Designing a nanobody against GlnQ

A glutamate sits on a helix among largely hydrophobic neighbours at this site on GlnQ, the glutamine transport ATP-binding protein from Gammaproteobacteria. All structures and binding effects described here are computed predictions, not laboratory measurements.

Target sequence: MVFQQFHLIPFLTALENVMLAQHYHSVVDEVAARKVLDQVGLGHRFDHLPSQLSGGEQQRVCIARALVNEPR

Starting nanobody: QVQLQESGGGLVQPGGSLTLSCAASGYTSSILVIGWFRQAPGKENEGVAAIFSFTGRTTYADSVKGRFTISRDNAKDTVYLRMNSLKPEDTAIYYCASIDIDRVYSGEYQYWGQGTQVTVSS

Co-folded model of the target and the binder:
């Protein structure tokens, strides 16, 4: 599925995928990226590639990407 | 818009060591990944090691794990490949290459150096 290949960058970890979204919006902040991944229940998956995550876990990384750029 | 220049290759005896350098110039702030690749005669290009700009994370091919170390010098825009315990099968042309953060979705390395020869021979 070509569409799903563009949800997460396959050679970046969950943490790096969140940090990529920060880069496109403002500034990279690893602490904030870790915090939002924790908030979506992926605090133990920071270093996992998308191929090492379930579909549900991949969706939660996408949620973390959206959350990390929210004001506050 | 990134230029990469390798150096440090040469002839070394089995069990010896070499350190390769990859000097980056141009728009180096756009570099997401620097990788080292090698190509031995008659073989396909293979990834050896990579370093990721966001986290400093490093990866290694199984064949070099424990013997090779990739590192970077933040002040000089330079990435190093320290190669220890060299074997004849490490003989190859070594290339550094980079992935631009703004071209990450291509999944391909966009910029390549010219290569530096490493020969491990008695």
């Amino acid at each position: 599925m070509v569409f799903q290949q563009f949800h997460l960058i396959p050679f970046l970890t969950a943490l790096e995928n969140v940090m990529l979204a920060q880069h496109y919006h403002s500034v990279v902040d690893e602490v904030a990226a870790r915090k939002v991944l924790d908030q979506v229940g992926l605090g133990h998956r920071f270093d996992h590639l998308p191929s090492q995550l379930s579909g549900g876990e991949q969706q939660r990384v996408c949620i973390a990407r959206a959350l990390v750029n929210e004001p506050r | 818009q990134v230029q990469l220049q390798e150096s440090g290759g040469g002839l070394v005896q089995p069990g010896g060591s070499l350190t390769l350098s990859c000097a980056a110039s141009g728009y180096t702030s756009s570099i997401l990944v620097i990788g080292w690749f090698r190509q031995a005669p008659g073989k396909e290009n293979e990834g050896v090691a990579a370093i990721f700009s966001f986290t400093g994370r490093t990866t290694y091919a199984d064949s070099v794990k424990g013997r090779f170390t990739i590192s970077r010098d933040n002040a000089k825009d330079t990435v190093y490949l320290r190669m220890n315990s060299l074997k004849p099968e490490d003989t190859a042309i070594y290339y550094c290459a980079s992935i631009d953060i703004d071209r990450v979705y291509s999944g391909e390395y966009q910029y390549w150096g010219q290569g530096t020869q490493v020969t491990v021979s008695s």

Numbering runs sequentially along each chain, without an antibody scheme. Each variant makes swaps in the best design so far, initially the starting nanobody.

What does T55H do to binding? It is predicted to impair binding severely. The binder's Thr55, in CDR2, hydrogen-bonds to target Glu16 and lies against Met19. Histidine may be too bulky there, though the variant yields no reliable complex to inspect.

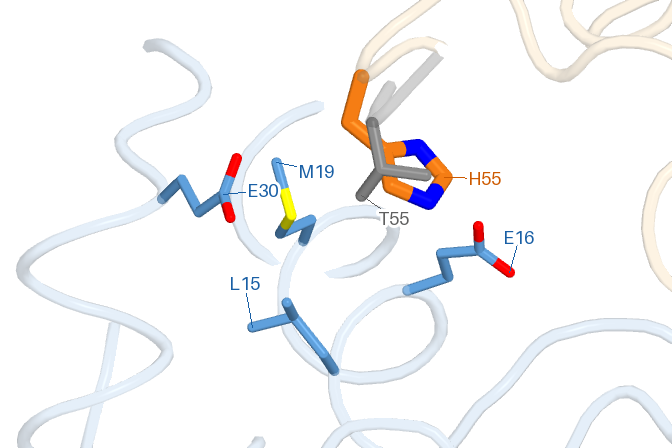
T55H overlaid on the earlier pose, with the old side chain gray, the new one orange, and target residues including Glu16 and Met19 blue. Throughout, dashed lines are the polar contacts of just the one model drawn; the discussion ignores those that don't recur across predictions.

How do F54L, T55S and I101L together affect the bound state? The modelled bound state is destabilised. In CDR2, Ser55 keeps the hydrogen bond to target Glu16, but both smaller side chains lose Met19. In CDR3, Leu101 loses target Leu20 and the backbone hydrogen bond to Tyr24. Any of these losses could contribute.

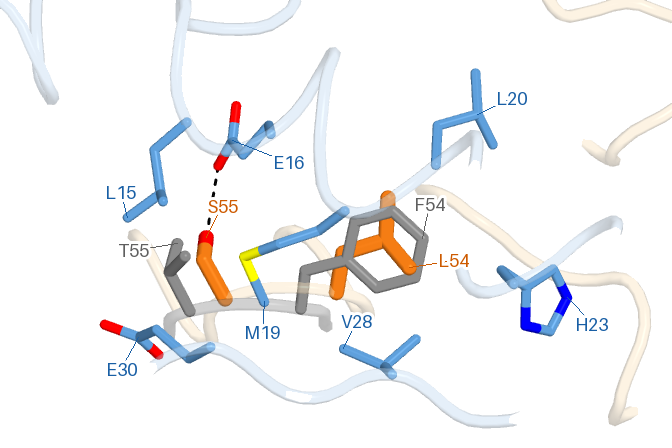
F54L and T55S beside target Glu16, Met19, Leu20 and His23.

After R57N, I101L and Y105F, does the nanobody bind more or less avidly? Far less avidly, the prediction suggests, and no dependable pose emerges. The binder's Arg57, in CDR2, normally forms a salt bridge with target Glu16 and a hydrogen bond to the Phe11 backbone. Short, neutral asparagine cannot supply that bridge, but its effect is not isolated.

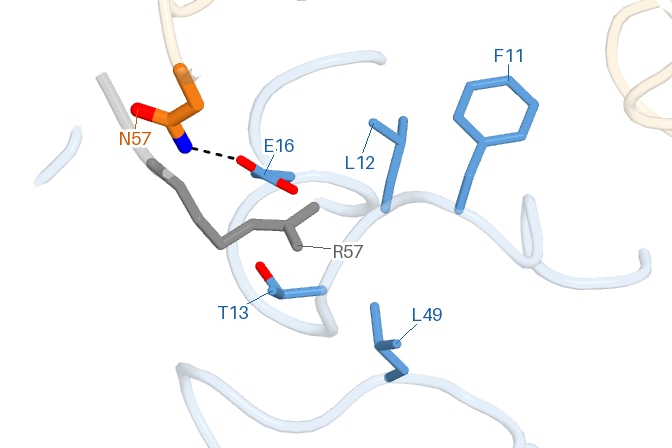
R57N beside target Phe11, Thr13 and Glu16.

Do F54A, T55L and I101K leave the target bound more firmly than the best design so far does? No, much less firmly in the computation, which cannot place the binder with confidence. The swaps remove an aromatic ring, delete the hydroxyl that bonds to target Glu16 and put a charge near Leu20. Each is a plausible cost.

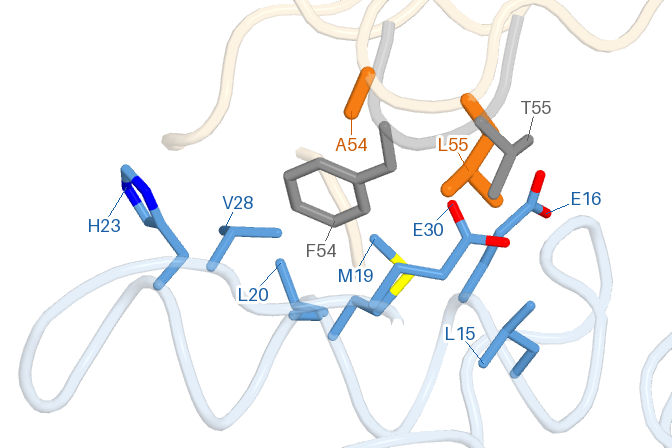
F54A and T55L overlaid on the earlier pose, near target Glu16, Met19 and Leu20.

Would you expect F52W to help the binder engage the target? No, it is expected to hinder engagement greatly. The binder's Phe52, in CDR2, rests on target Leu12. Tryptophan gives no trustworthy pose, perhaps because its double ring needs more room.

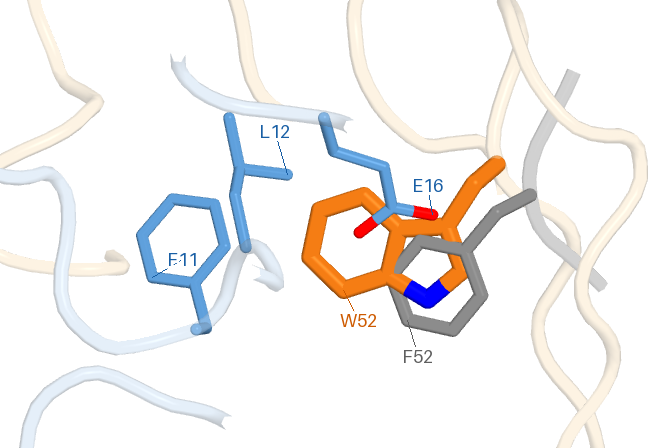
F52W beside target Phe11, Leu12 and Glu16.

Does F54N tend to improve or spoil binding? It badly spoils predicted binding, leaving the pose uncertain. The binder's Phe54 spans target Glu16, Met19, Leu20, His23 and Val28, a largely nonpolar surface that a small, polar amide probably cannot cover.

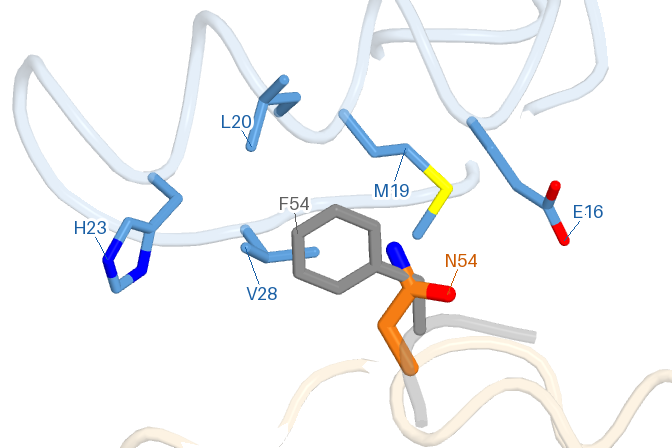
F54N beside target Met19, Leu20, His23 and Val28.

What does D102Y do to binding? It leaves predicted binding about the same and is not kept. The binder's Asp102, in CDR3, only grazes target His23 and Tyr24, and tyrosine merely brushes His23. Neither seems to contribute much in this setting.

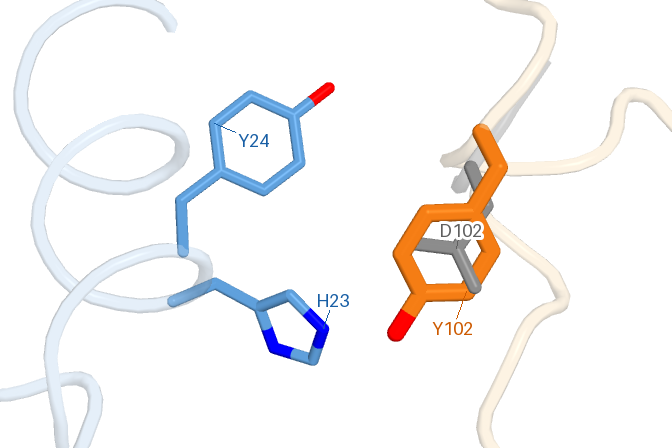
D102Y beside target His23 and Tyr24.

How would you characterise the impact of I101T on the bound state? The modelled bound state is stabilised, and the swap is carried forward. Like isoleucine, the binder's Thr101 contacts target Leu20 and His23 and makes a backbone hydrogen bond to Tyr24. It also adds a hydrogen bond to His23. Offering a hydroxyl while keeping a branched shape probably explains the gain.

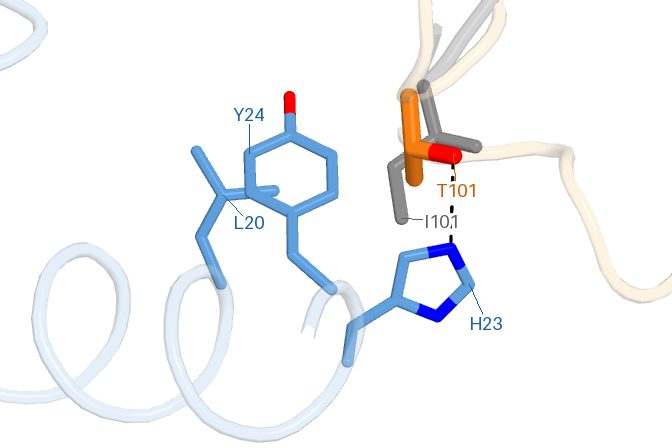
I101T beside target Leu20, His23 and Tyr24.

After F54Y, is the target bound more or less avidly? Much less avidly, by prediction. The binder's Tyr54 retains target Met19, Leu20 and Val28 but loses His23, while Leu32 in CDR1 trades target Phe11 and Leu12 for Leu20. The added hydroxyl may fit poorly and disturb the wider packing.

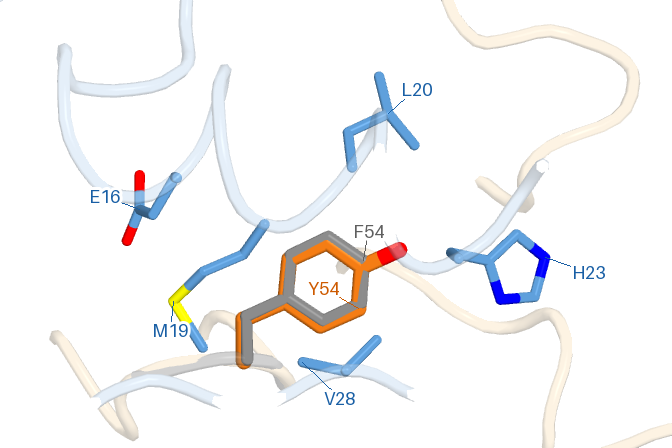
F54Y beside target Met19, Leu20, His23 and Val28.

Does F54L give a firmer hold than the best design so far? No, the predicted hold is weaker. The binder's Leu54 touches target Glu16 and Leu20 but gives up Met19, His23 and Val28. Hydrophobicity alone seems insufficient without the ring's reach.

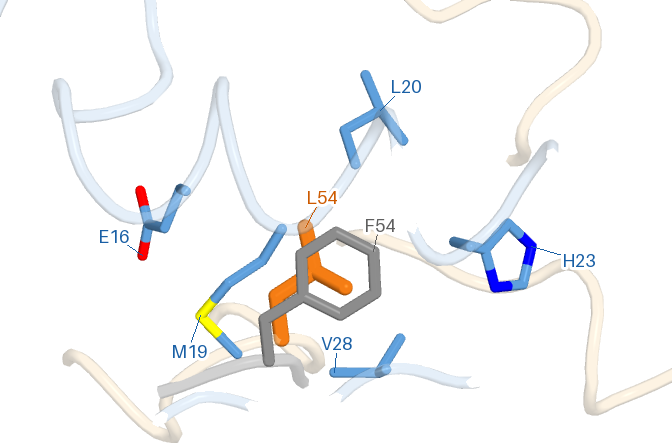
F54L beside target Glu16, Met19, Leu20 and His23.

Should T101K help the binder engage the target? No, it is expected to hinder engagement severely, and no convincing complex forms. Lysine removes the binder hydroxyl suited to target His23 and brings a long, charged chain near Leu20, probably a poor match in both size and chemistry.

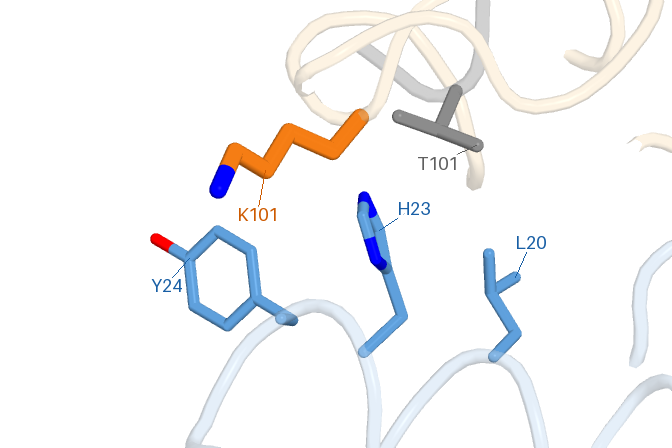
T101K beside target Leu20, His23 and Tyr24.

With binder Thr101 in place, does D102Y improve or spoil binding? It improves predicted binding and is kept. Where aspartate only skims target Tyr24, the new ring settles against it, and binder Phe52 also gains contact with target Glu16. The same swap is neutral beside Ile101, so the neighbouring binder residue may determine how the ring sits.

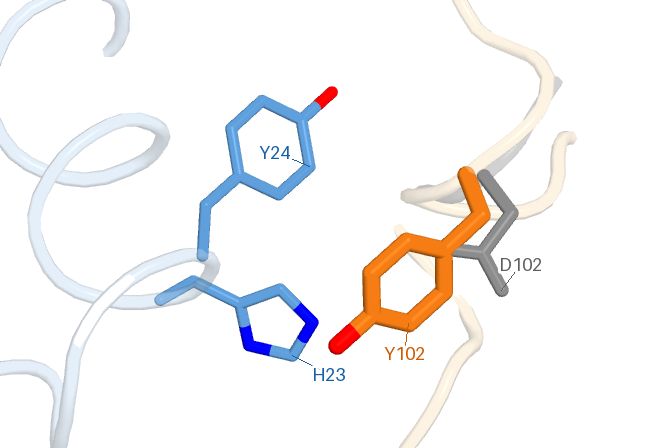
D102Y beside target His23 and Tyr24.

What do L32P, T55E and Y105F do to binding? They greatly impair computed binding, leaving no credible pose. Proline may distort CDR1 where Leu32 meets target Phe11 and Leu12, and binder Glu55 may repel target Glu16. CDR3's Tyr105, next to target Ile9, also loses its hydroxyl. These effects cannot be separated.

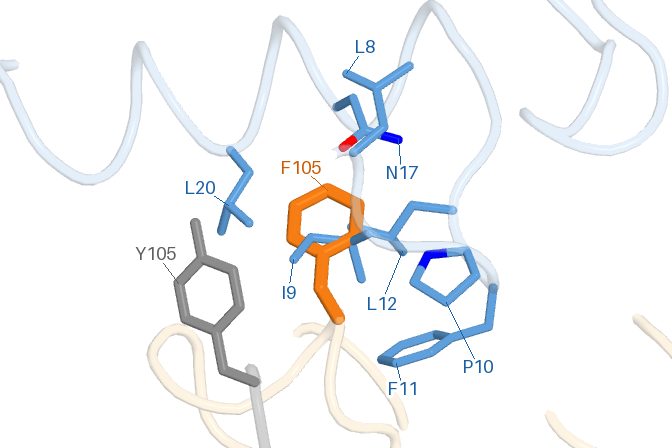
Y105F overlaid on the earlier pose, near target Ile9, Pro10 and Phe11.

How do S30R, F52Y and Y105H affect the bound state? It is predicted to be stabilised, and all three swaps are carried forward. Binder position 30, in CDR1, has no lasting target contact before or after. Binder Tyr52 keeps target Leu12 but loses Glu16, and binder His105 only grazes target Ile9. The contacts do not explain this gain.

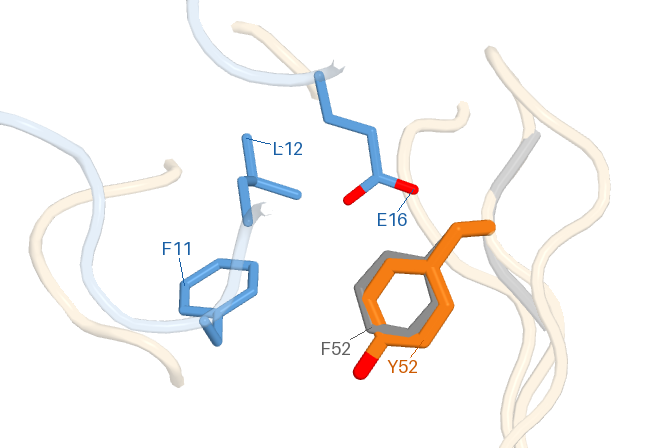
F52Y beside target Phe11, Leu12 and Glu16.

After Y52F, T101I and H105R, does the nanobody bind more or less avidly? Far less avidly, as modelled. Binder Phe52 adds contact with target Phe11, but binder Ile101 lacks the hydrogen bond to target His23, and Arg105 finds no steady partner. Losing that bond fits the earlier comparison of threonine with isoleucine, though it may not account for the whole drop.

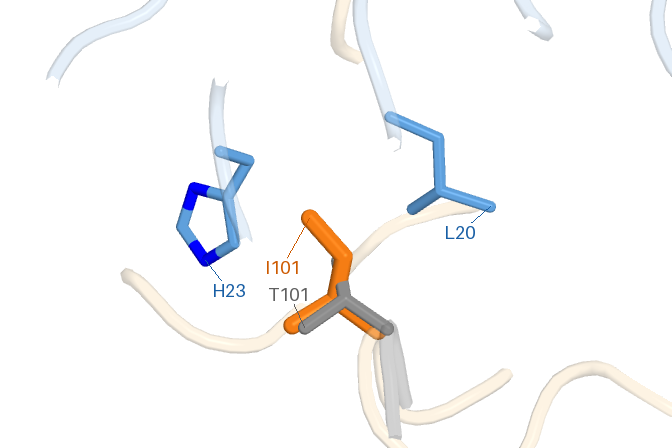
T101I beside target Leu20 and His23.

Do Y52L, T55I and V104P leave the target held more firmly? No, much less firmly in the prediction, and the pose shifts. Binder Ile55 still touches target Glu16 but loses the hydrogen bond. In CDR3, Val104 lies against target Ile9 and Leu20, whereas proline scarcely reaches Ile9. Binder Leu52 retains target Leu12. No single swap can be blamed.

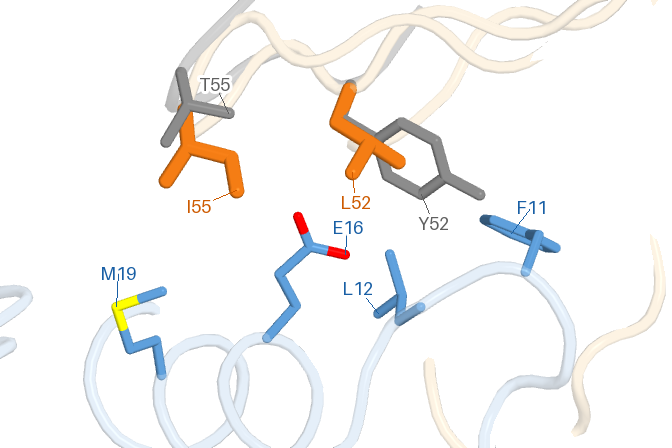
T55I and Y52L near target Leu12, Glu16 and Met19, with the old binder overlaid on the new pose.

Would you expect S29N, F54L and Y102V to help engagement? No, they are predicted to hinder it. Binder Leu54 loses target His23 and Val28, and binder Val102 loses target Tyr24. Position 29, in CDR1, only brushes target His23 either way. Removing the two rings is the likely cost, consistent with the single swaps at those positions.

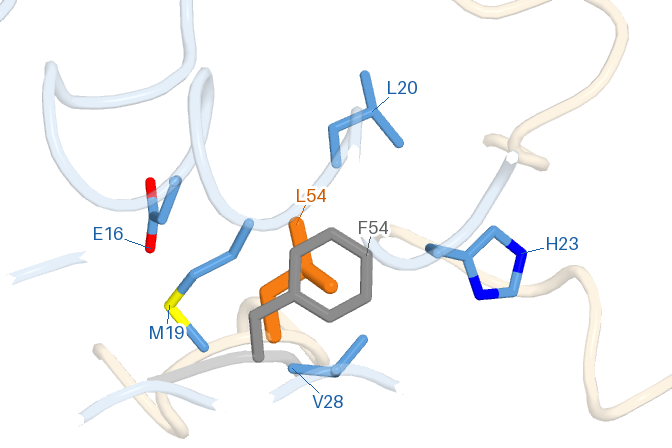
F54L beside target Met19, Leu20, His23 and Val28.

The best design overall carries S30R, F52Y, I101T, D102Y and Y105H. It is predicted to bind far better than the starting nanobody, with a confidently modelled interface.

Final sequence: QVQLQESGGGLVQPGGSLTLSCAASGYTSRILVIGWFRQAPGKENEGVAAIYSFTGRTTYADSVKGRFTISRDNAKDTVYLRMNSLKPEDTAIYYCASIDTYRVHSGEYQYWGQGTQVTVSS

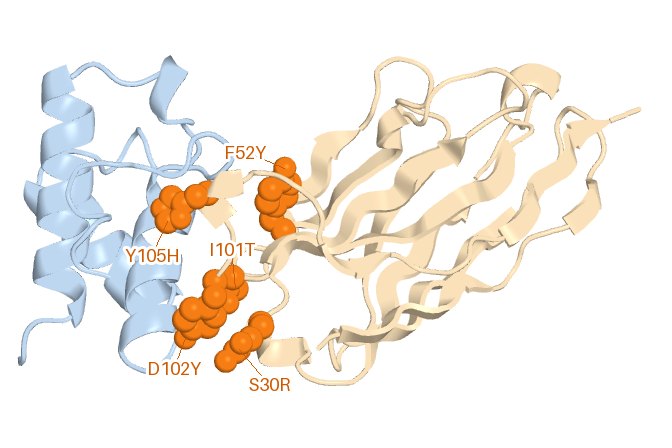
The whole final complex, with the target pale blue, the binder pale orange and side chains that differ from the start as orange spheres.

The predictions favor a binder whose CDR2 covers target Met19, Leu20, His23 and Val28 with Phe54, for which leucine, asparagine and even tyrosine are poorer substitutes. They also favor keeping binder Thr55 and Arg57, a small hydroxyl and a positive charge, around target Glu16, although most of that evidence comes from combined swaps. At binder position 52, a single aromatic ring suits target Leu12.

In CDR3, the predictions favor Thr101 for hydrogen bonding to target His23 and, alongside it, Tyr102 against target Tyr24. The binder's nonpolar Leu32, Ile99 and Val104 complete the cover of target Ile9, Phe11, Leu12 and Leu20, though none is tested alone. The modelled results argue against replacing the binder's Phe54, and against tryptophan at 52, histidine at 55 or lysine at 101.